The binder covers a patch of a DUF296 domain-containing protein from Caldisphaera sp. that centres on one helix and takes in the neighbouring loops and the strand at the N-terminus. The binder, an 88-residue minibinder, lays two helices across this patch. All structures and binding changes here are a computational model's predictions, not experimental observations.

Target: MKHRIDKNFIIAKLDKDEDLMFQLENLAVLYNINAGIILTGIGMLKNFEVGYFNGSNYDSININERYELVSMHGSITKNEPRLHIHVGLASPKKELIGGHLIRATVDPLVELTILKIDGSFSRVYNPETNLKEFDPVI

Starting binder: NLDDPNVLLDDAELEILLEPIKPQLKEVYQRYKRRLRRESGDSEAVDRELRRFKRNSKKNAKQFRRLRRIGGGEGDDEEIEIDFDSDN

This is the structural model for those sequences.
């Protein structure tokens, strides 16, 4: 991938066949992101898995075809799960699907911008929801 | 100043900046490796992908704030040393 920082904005272009989630983790390590906001992500994805939280687990679908990435938003925290990302993906027929991003492969590219915030965000387990919830304070 | 993101670095300065983050880059690789081995029965394809991932991680780390070499442009530079496969 190609990447740079300008003030607090990290701008990256991911290349074909890169793993989206693990390359974002590499960026978070490289730029020491303990609190981040994924502002934009556009391009195309293949071999992706999107989920819906059913109260206990993610009910997911796997799609091997190449879809247009029309929206990508999320948060980056200091602890696991470090990434929380939702996507909107358009089929060749321009039908939109989306949800909680579990994995994806880039094809042919993704352009993304991350806002690095000073300090940290965390994930804190809540037994009432059975989730490691976003905490912007701790 | 190594803390200023607008300051370009030579190879020695870059190694100083990168040294404390190498264990975390290794951890990301190890998680990716475990995921690929869990999800795929094709060990040869997994090994090819893991080699590519390591190369990309080193390339991305080296790209970070680096001074451009005089006369080289995009030439092959010495790779950043990262021990992805040790238990330490």
């Amino acid at each position: 991938m190609k990447h740079r920082i300008d003030k607090n904005f990290i701008i990256a272009k991911l290349d074909k066949d890169e793993d989206l989630m693990f390359q974002l983790e590499n960026l978070a390590v490289l730029y020491n992101i303990n609190a981040g906001i994924i502002l934009t992500g556009i391009g195309m994805l293949k071999n992706f898995e999107v989920g819906y939280f059913n109260g206990s687990n993610y009910d997911s679908i796997n799609i091997n075809e190449r879809y247009e990435l029309v929206s990508m938003h999320g948060s980056i925290t200091k602890n696991e799960p470090r990434l929380h990302i939702h996507v909107g993906l358009a089929s060749p027929k321009k039908e939109l699907i989306g949800g909680h991003l579990i994995r994806a492969t880039v094809d042919p590219l993704v352009e993304l911008t991350i806002l690095k915030i000073d300090g940290s965000f965390s994930r804190v387990y809540n037994p009432e929801t059975n989730l490691k919830e976003f905490d912007p304070v701790i | 100043n190594l803390d200023d993101p607008n300051v370009l670095l030579d190879d020695a300065e870059l190694e100083i900046l990168l040294e404390p983050i190498k264990p975390q880059l290794k951890e990301v690789y190890q998680r990716y490796k475990r995921r690929l081995r869990r999800e795929s029965g094709d060990s040869e394809a997994v090994d090819r992908e893991l080699r590519r991932f390591k190369r990309n991680s080193k390339k991305n780390a080296k790209q970070f704030r680096r001074l451009r070499r005089i006369g080289g442009g995009e030439g092959d530079d010495e790779e950043i040393e990262i021990d992805f496969d040790s238990d330490n």

The target helix presents nonpolar F22, V29, L30 and Y31 among polar Q23, E25 and N26, with acidic D17 and D19 in the loop before it. Each mutant is made from, and compared with, the working design, meaning the best one so far.

## Mutant 1: S57->D

S57, on the binder's second helix, hydrogen-bonds to target N26. With S57->D in place, predicted binding is much weaker than for the working design. The model finds no reliable placement for the mutant. Aspartate is larger than serine, cannot donate a hydrogen bond and is costly to bury, any of which could matter here. S57 stays.

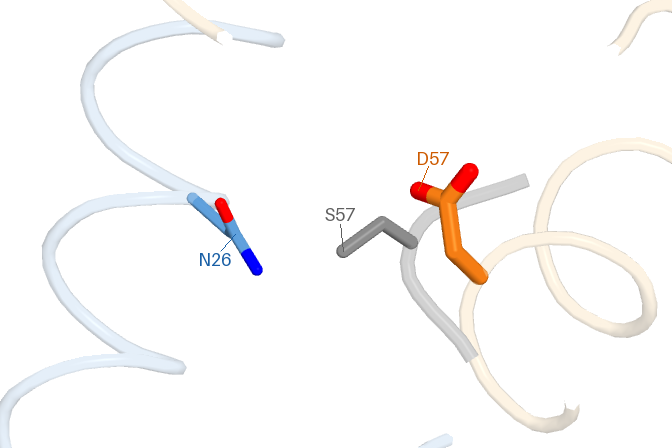
S57->D overlaid on the earlier pose near target N26, with the old side chain gray, the new one orange and target residues blue. Dashes in these pictures mark polar contacts in a single prediction; the discussion ignores those that don't recur across predictions.

## Mutant 2: F64->R

Further along that helix, binder F64 rests against target L30 and Y31. F64->R sharply impairs predicted binding. The arginine only grazes target H3, and binder S57 loses its hydrogen bond to target N26. A flexible, charged chain is probably a poor replacement for a ring on this nonpolar patch. F64 stays.

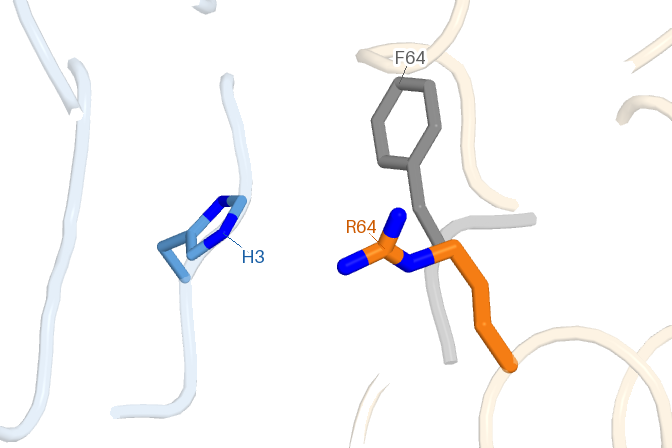
F64->R near target H3, with the old binder overlaid on the new pose.

## Mutant 3: L25->E

L25, on the binder's first helix, lies against target N26 and V29. For the modelled complex, L25->E is a strongly affinity-reducing change. The glutamate holds no lasting contact, the binder shifts, and its I21 leaves target L30. The likely cause is that a carboxylate prefers water to a valine surface. The substitution is dropped.

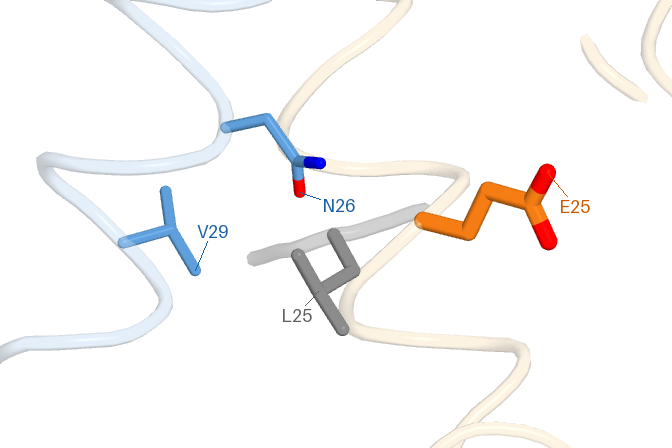
L25->E beside target N26 and V29.

## Mutant 4: V28->Y

One turn on, binder V28 touches target E25. With V28->Y in place, binding is predicted to be weaker. The tyrosine contacts target E25 and V29 and hydrogen-bonds to target R82, while binder N60 loses its bond to the backbone of target M1. The ring's bulk may disturb the fit by more than its new contacts repay. V28 stays.

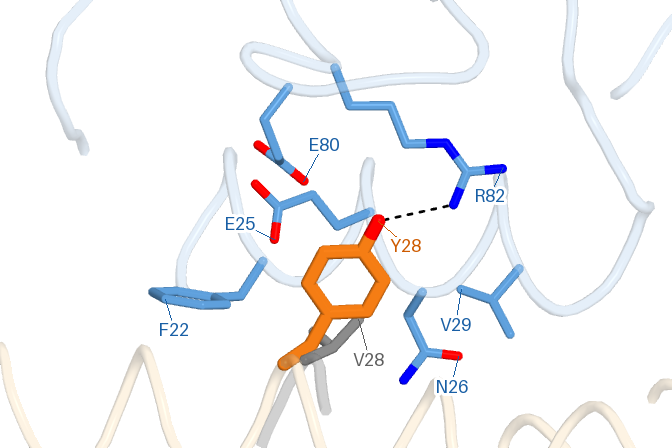
V28->Y among target F22, E25, N26, V29, E80 and R82.

## Mutant 5: V28->W

The same binder valine, next to target E25, now becomes tryptophan. V28->W greatly impairs computed binding. No dependable arrangement of the complex emerges, so there are no contacts to read. Crowding is a reasonable inference, since tryptophan is larger still than tyrosine. The valine is kept.

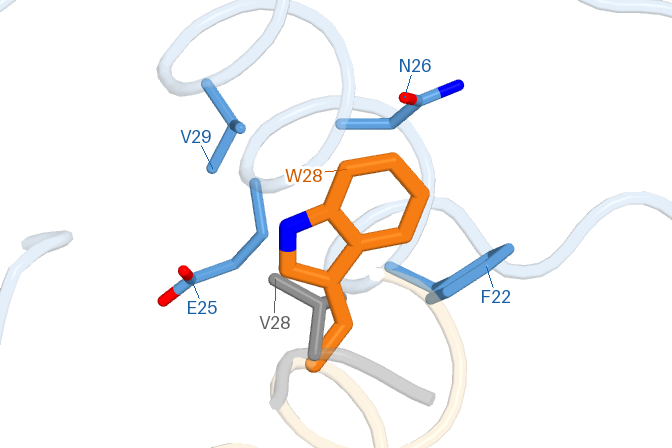
V28->W near target F22, E25, N26 and V29.

## Mutant 6: F53->P

F53, on the binder's second helix, sits against target F22. F53->P is predicted to be a severely affinity-reducing change. The model cannot settle on how this mutant docks. Proline removes the aromatic ring and lacks the backbone NH that a helix needs, so both packing and fold may suffer. F53 stays.

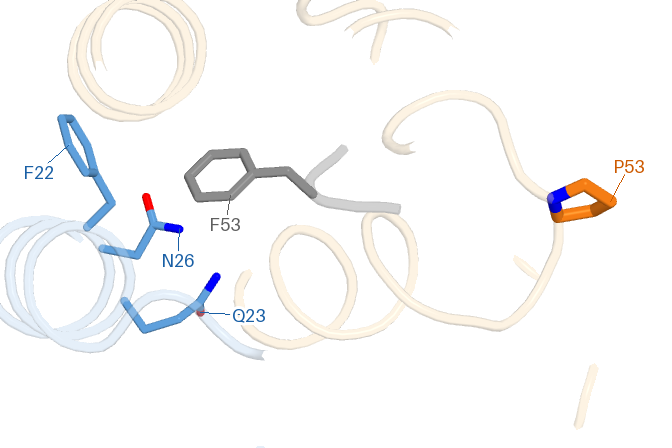
F53->P overlaid on the earlier pose, near target F22, Q23 and N26.

## Mutant 7: L25->M

Binder L25 meets target N26 and V29. With L25->M in place, predicted binding is about the same as for the working design. The methionine just brushes target V29, and the bond from binder S57 to target N26 disappears. Staying nonpolar seems to be enough here, even with a looser fit. With no clear gain, leucine is kept.

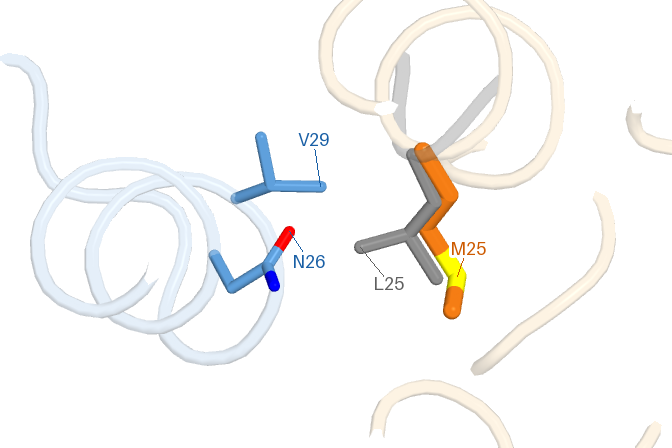
L25->M beside target N26 and V29.

## Mutant 8: V28->K

Binder V28 borders target E25, and lysine would bring a charge opposite to that glutamate's. V28->K badly impairs predicted binding. The model offers no trustworthy complex, and so no evidence of a salt bridge. Lysine, tyrosine and tryptophan all reach further than valine, which suggests that this position needs a compact side chain. V28 stays.

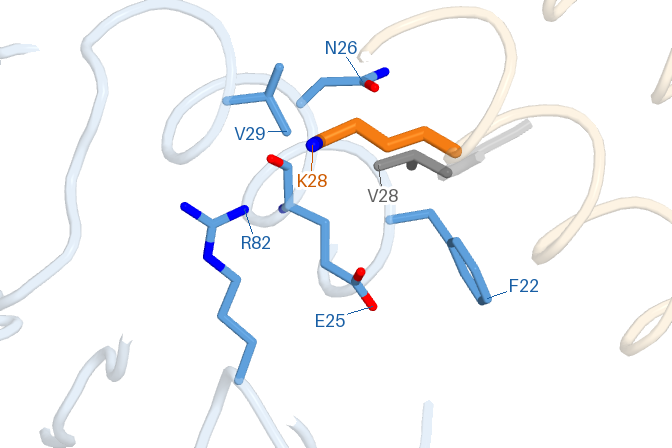
V28->K overlaid on the earlier pose, near target F22, E25, N26, V29 and R82.

## Mutant 9: Y32->H

Y32, on the binder's first helix, contacts target D19 and F22. For the modelled complex, Y32->H is an affinity-enhancing change. Histidine keeps both contacts. Binder V28 now reaches target F22 and binder L67 reaches target R4, although binder I21 and N60 lose contacts with target L30 and M1, respectively. The smaller ring may let the helix settle better against the target. This mutant becomes the working design.

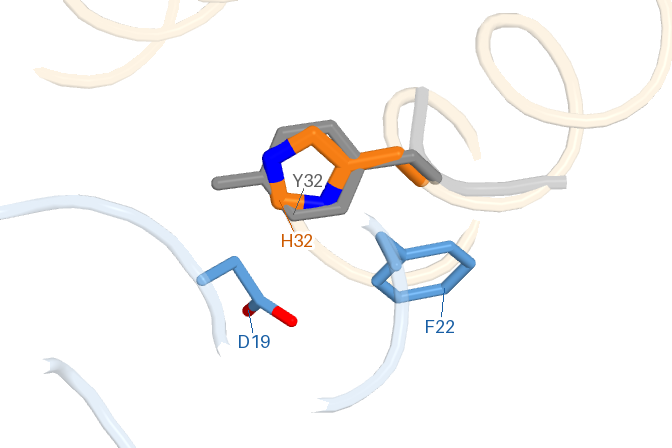
Y32->H beside target D19 and F22.

## Mutant 10: F53->Y

Binder F53 leans on target F22, and tyrosine adds only a hydroxyl. With F53->Y in place, predicted binding is far weaker. The ring still meets target F22 and the hydroxyl bonds to target N26, but binder L25 loses touch with that asparagine. The site may have no spare room for a polar atom. As with V28->Y, a new hydrogen bond is no guarantee of a gain. F53 stays.

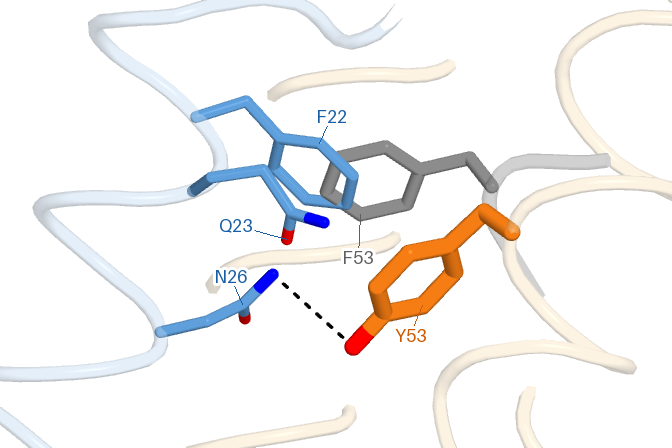
F53->Y near target F22, Q23 and N26.

## Mutant 11: F64->N

Binder F64 covers target L30 and Y31. F64->N heavily impairs binding in the prediction. The mutant's position on the target is left uncertain. Asparagine, like arginine, has no ring, and it probably offers too little surface to cover these two residues. The substitution is set aside.

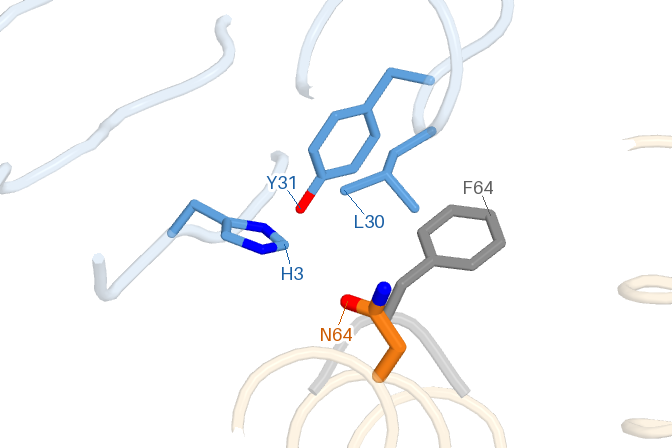
F64->N near target H3, L30 and Y31.

## Mutant 12: E49->D

E49, on the binder's second helix, makes only glancing contact with target D17. E49->D is computed to be an affinity-neutral change. The shorter aspartate has no persistent partner on the target. Contacts shuffle nearby, with binder H32 leaving target D19 and bonding to target E25. An acid at the rim probably contributes little at either length. The binder keeps E49.

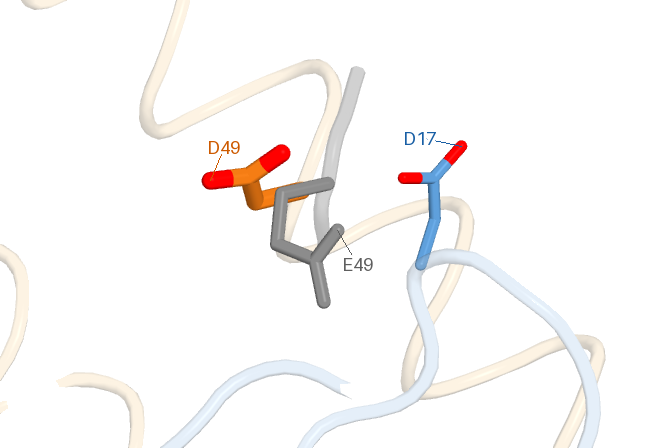
E49->D near target D17.

## Mutant 13: L25->E

This substitution returns, now in a binder carrying H32, where L25 still contacts target N26 and V29. With L25->E in place, predicted binding is again much weaker. This time the glutamate hydrogen-bonds to target N26 and lies against V29. Even with that bond, sheltering a charge from water appears to cost too much. L25 stays.

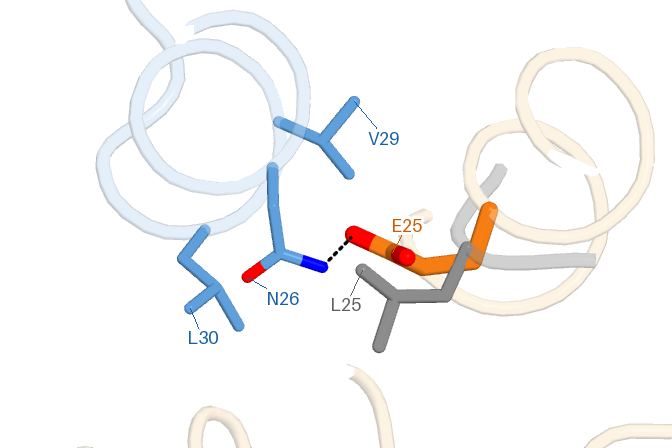
L25->E near target N26, V29 and L30.

## Mutant 14: R52->Y

R52, on the binder's second helix, lies along target D17, forming a salt bridge with its side chain and a hydrogen bond with its backbone. R52->Y strongly impairs predicted binding. Tyrosine merely skims target K16 and E18, and binder E49 ends up near the like-charged target D19. The positive charge probably matters for facing this acidic loop. R52 stays.

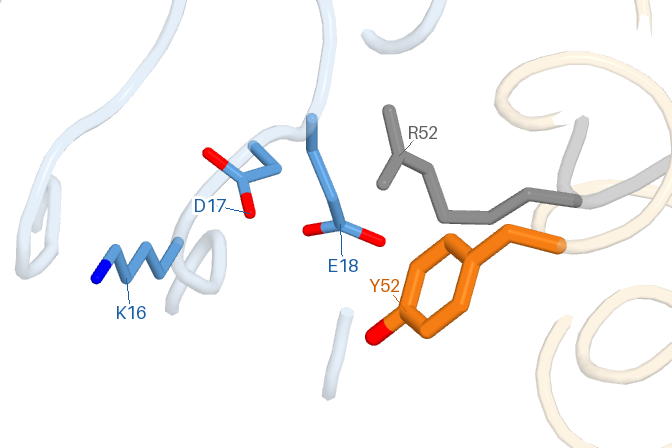
R52->Y near target K16, D17 and E18.

## Mutant 15: F64->H

Binder F64 still sits on target L30 and Y31. For the modelled complex, F64->H is an affinity-enhancing change. Histidine keeps both contacts and adds a hydrogen bond to the backbone of target L30. Elsewhere, binder H32 trades target D19 for M21 and E25, hydrogen-bonding to the latter. Unlike arginine or asparagine, histidine combines an aromatic ring with a polar group, which likely explains the difference. This mutant, with H32 and H64, becomes the working design.

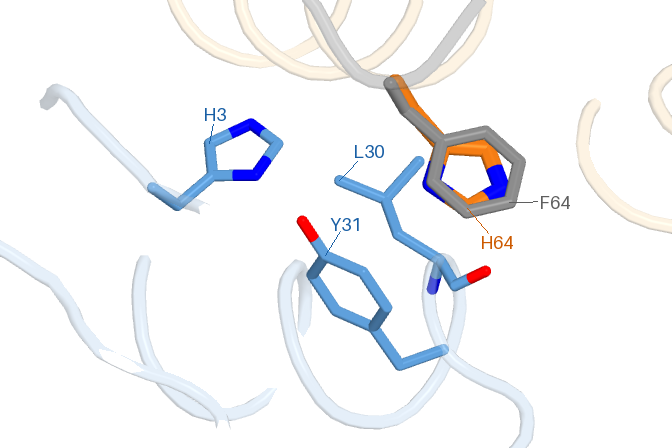
F64->H near target H3, L30 and Y31.

## Mutant 16: D3->L

D3, in the binder's N-terminal loop, lightly touches target N32. With D3->L in place, predicted binding is far weaker. The leucine reaches target L30 and Y31, a seemingly suitable nonpolar pairing, so the contacts do not explain the result. D3 stays.

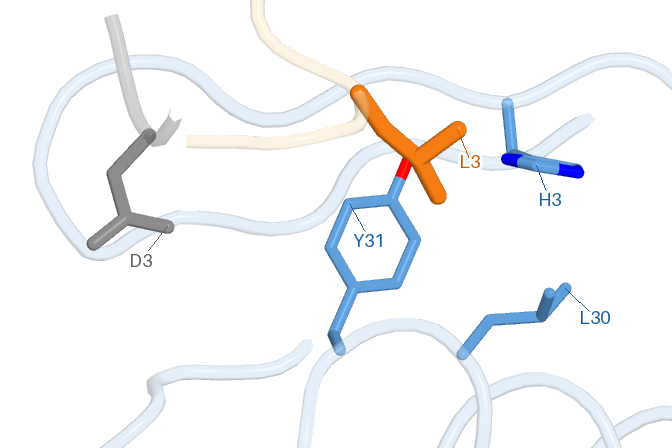
D3->L near target H3, L30 and Y31, with the old binder overlaid on the new pose.

## Mutant 17: L25->F

Binder L25 remains against target N26 and V29. L25->F leaves predicted binding essentially where it is. Phenylalanine keeps both contacts and extends to target L30, while binder I21 picks up target V29. Together with methionine and glutamate, this suggests that nonpolar character matters more here than exact shape. Leucine is retained.

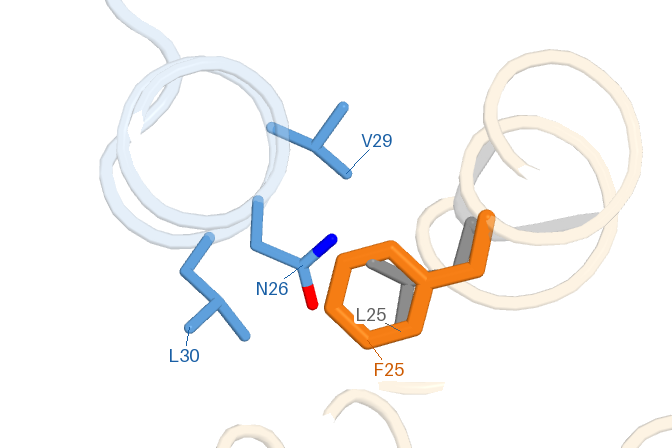
L25->F beside target N26, V29 and L30.

## Mutant 18: G75->D

G75 lies in a loop beyond the binder's second helix and has no regular contact with the target. G75->D is predicted to be an affinity-neutral change. The aspartate finds no partner either, and presumably stays in solvent. The working design is unchanged.

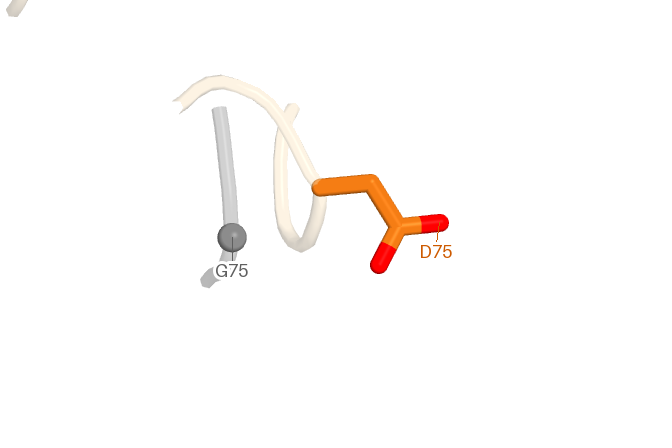
G75->D, with no target residue close enough to be drawn.

## Mutant 19: Q24->V

Q24, on the binder's first helix, rests against target V29. With Q24->V in place, binding is predicted to be much weaker. Valine still touches target V29, but binder H32 no longer lies against target E25, and binder N56 parts from target Q23. The local contact does not account for the loss, though a side chain branched at the beta carbon may suit the helix less well. Q24 stays.

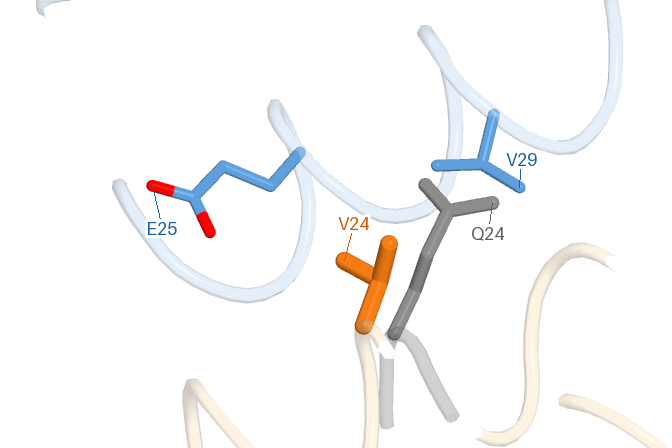
Q24->V near target E25 and V29, with the old binder overlaid on the new pose.

## What the target wants

The best design overall carries Y32->H + F64->H, each of which improves predicted binding when introduced. It is predicted to bind far better than the starting binder, and its interface is modelled with confidence.

Final binder: NLDDPNVLLDDAELEILLEPIKPQLKEVYQRHKRRLRRESGDSEAVDRELRRFKRNSKKNAKQHRRLRRIGGGEGDDEEIEIDFDSDN

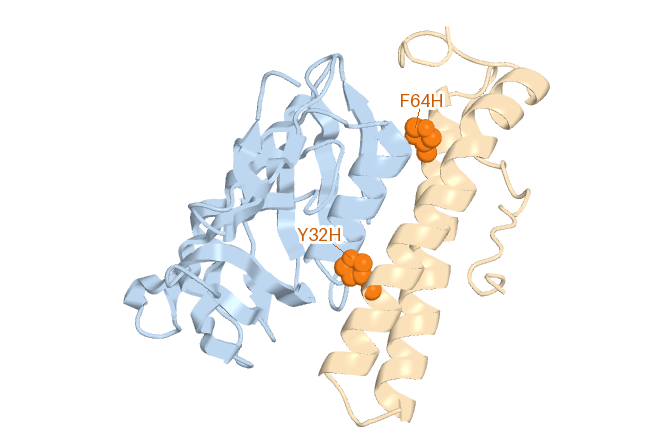
The final complex, with the target pale blue, the binder pale orange and the side chains that differ from the start as orange spheres.

The predictions favor modestly sized rings at both ends of the target helix. Histidine at binder position 32 contacts target M21 and F22 and hydrogen-bonds to E25. Histidine at binder position 64 covers target L30 and Y31 and bonds to the L30 backbone.

Between them, the predictions favor a nonpolar residue at binder position 25 against target V29, with leucine, methionine and phenylalanine about equal. Around target F22, they favor compact valine at binder position 28 and phenylalanine at 53.

Among the polar positions, they favor keeping binder S57 by target N26, binder R52 by target D17, and binder D3 and Q24 for less clear reasons. In the final model, binder R31 and R35 also form salt bridges to the target's acids, and binder N60 and Q63 bond to the backbone of target H3, though none of these is tested by substitution. Binder positions 49 and 75 tolerate aspartate without gaining from it.

On the binder, the predictions argue against an acid at 25 or 57, a long or bulky side chain at 28, proline or an added hydroxyl at 53, and loss of the ring at 64. An extra hydrogen bond seems to help only when the side chain that makes it already fits its site.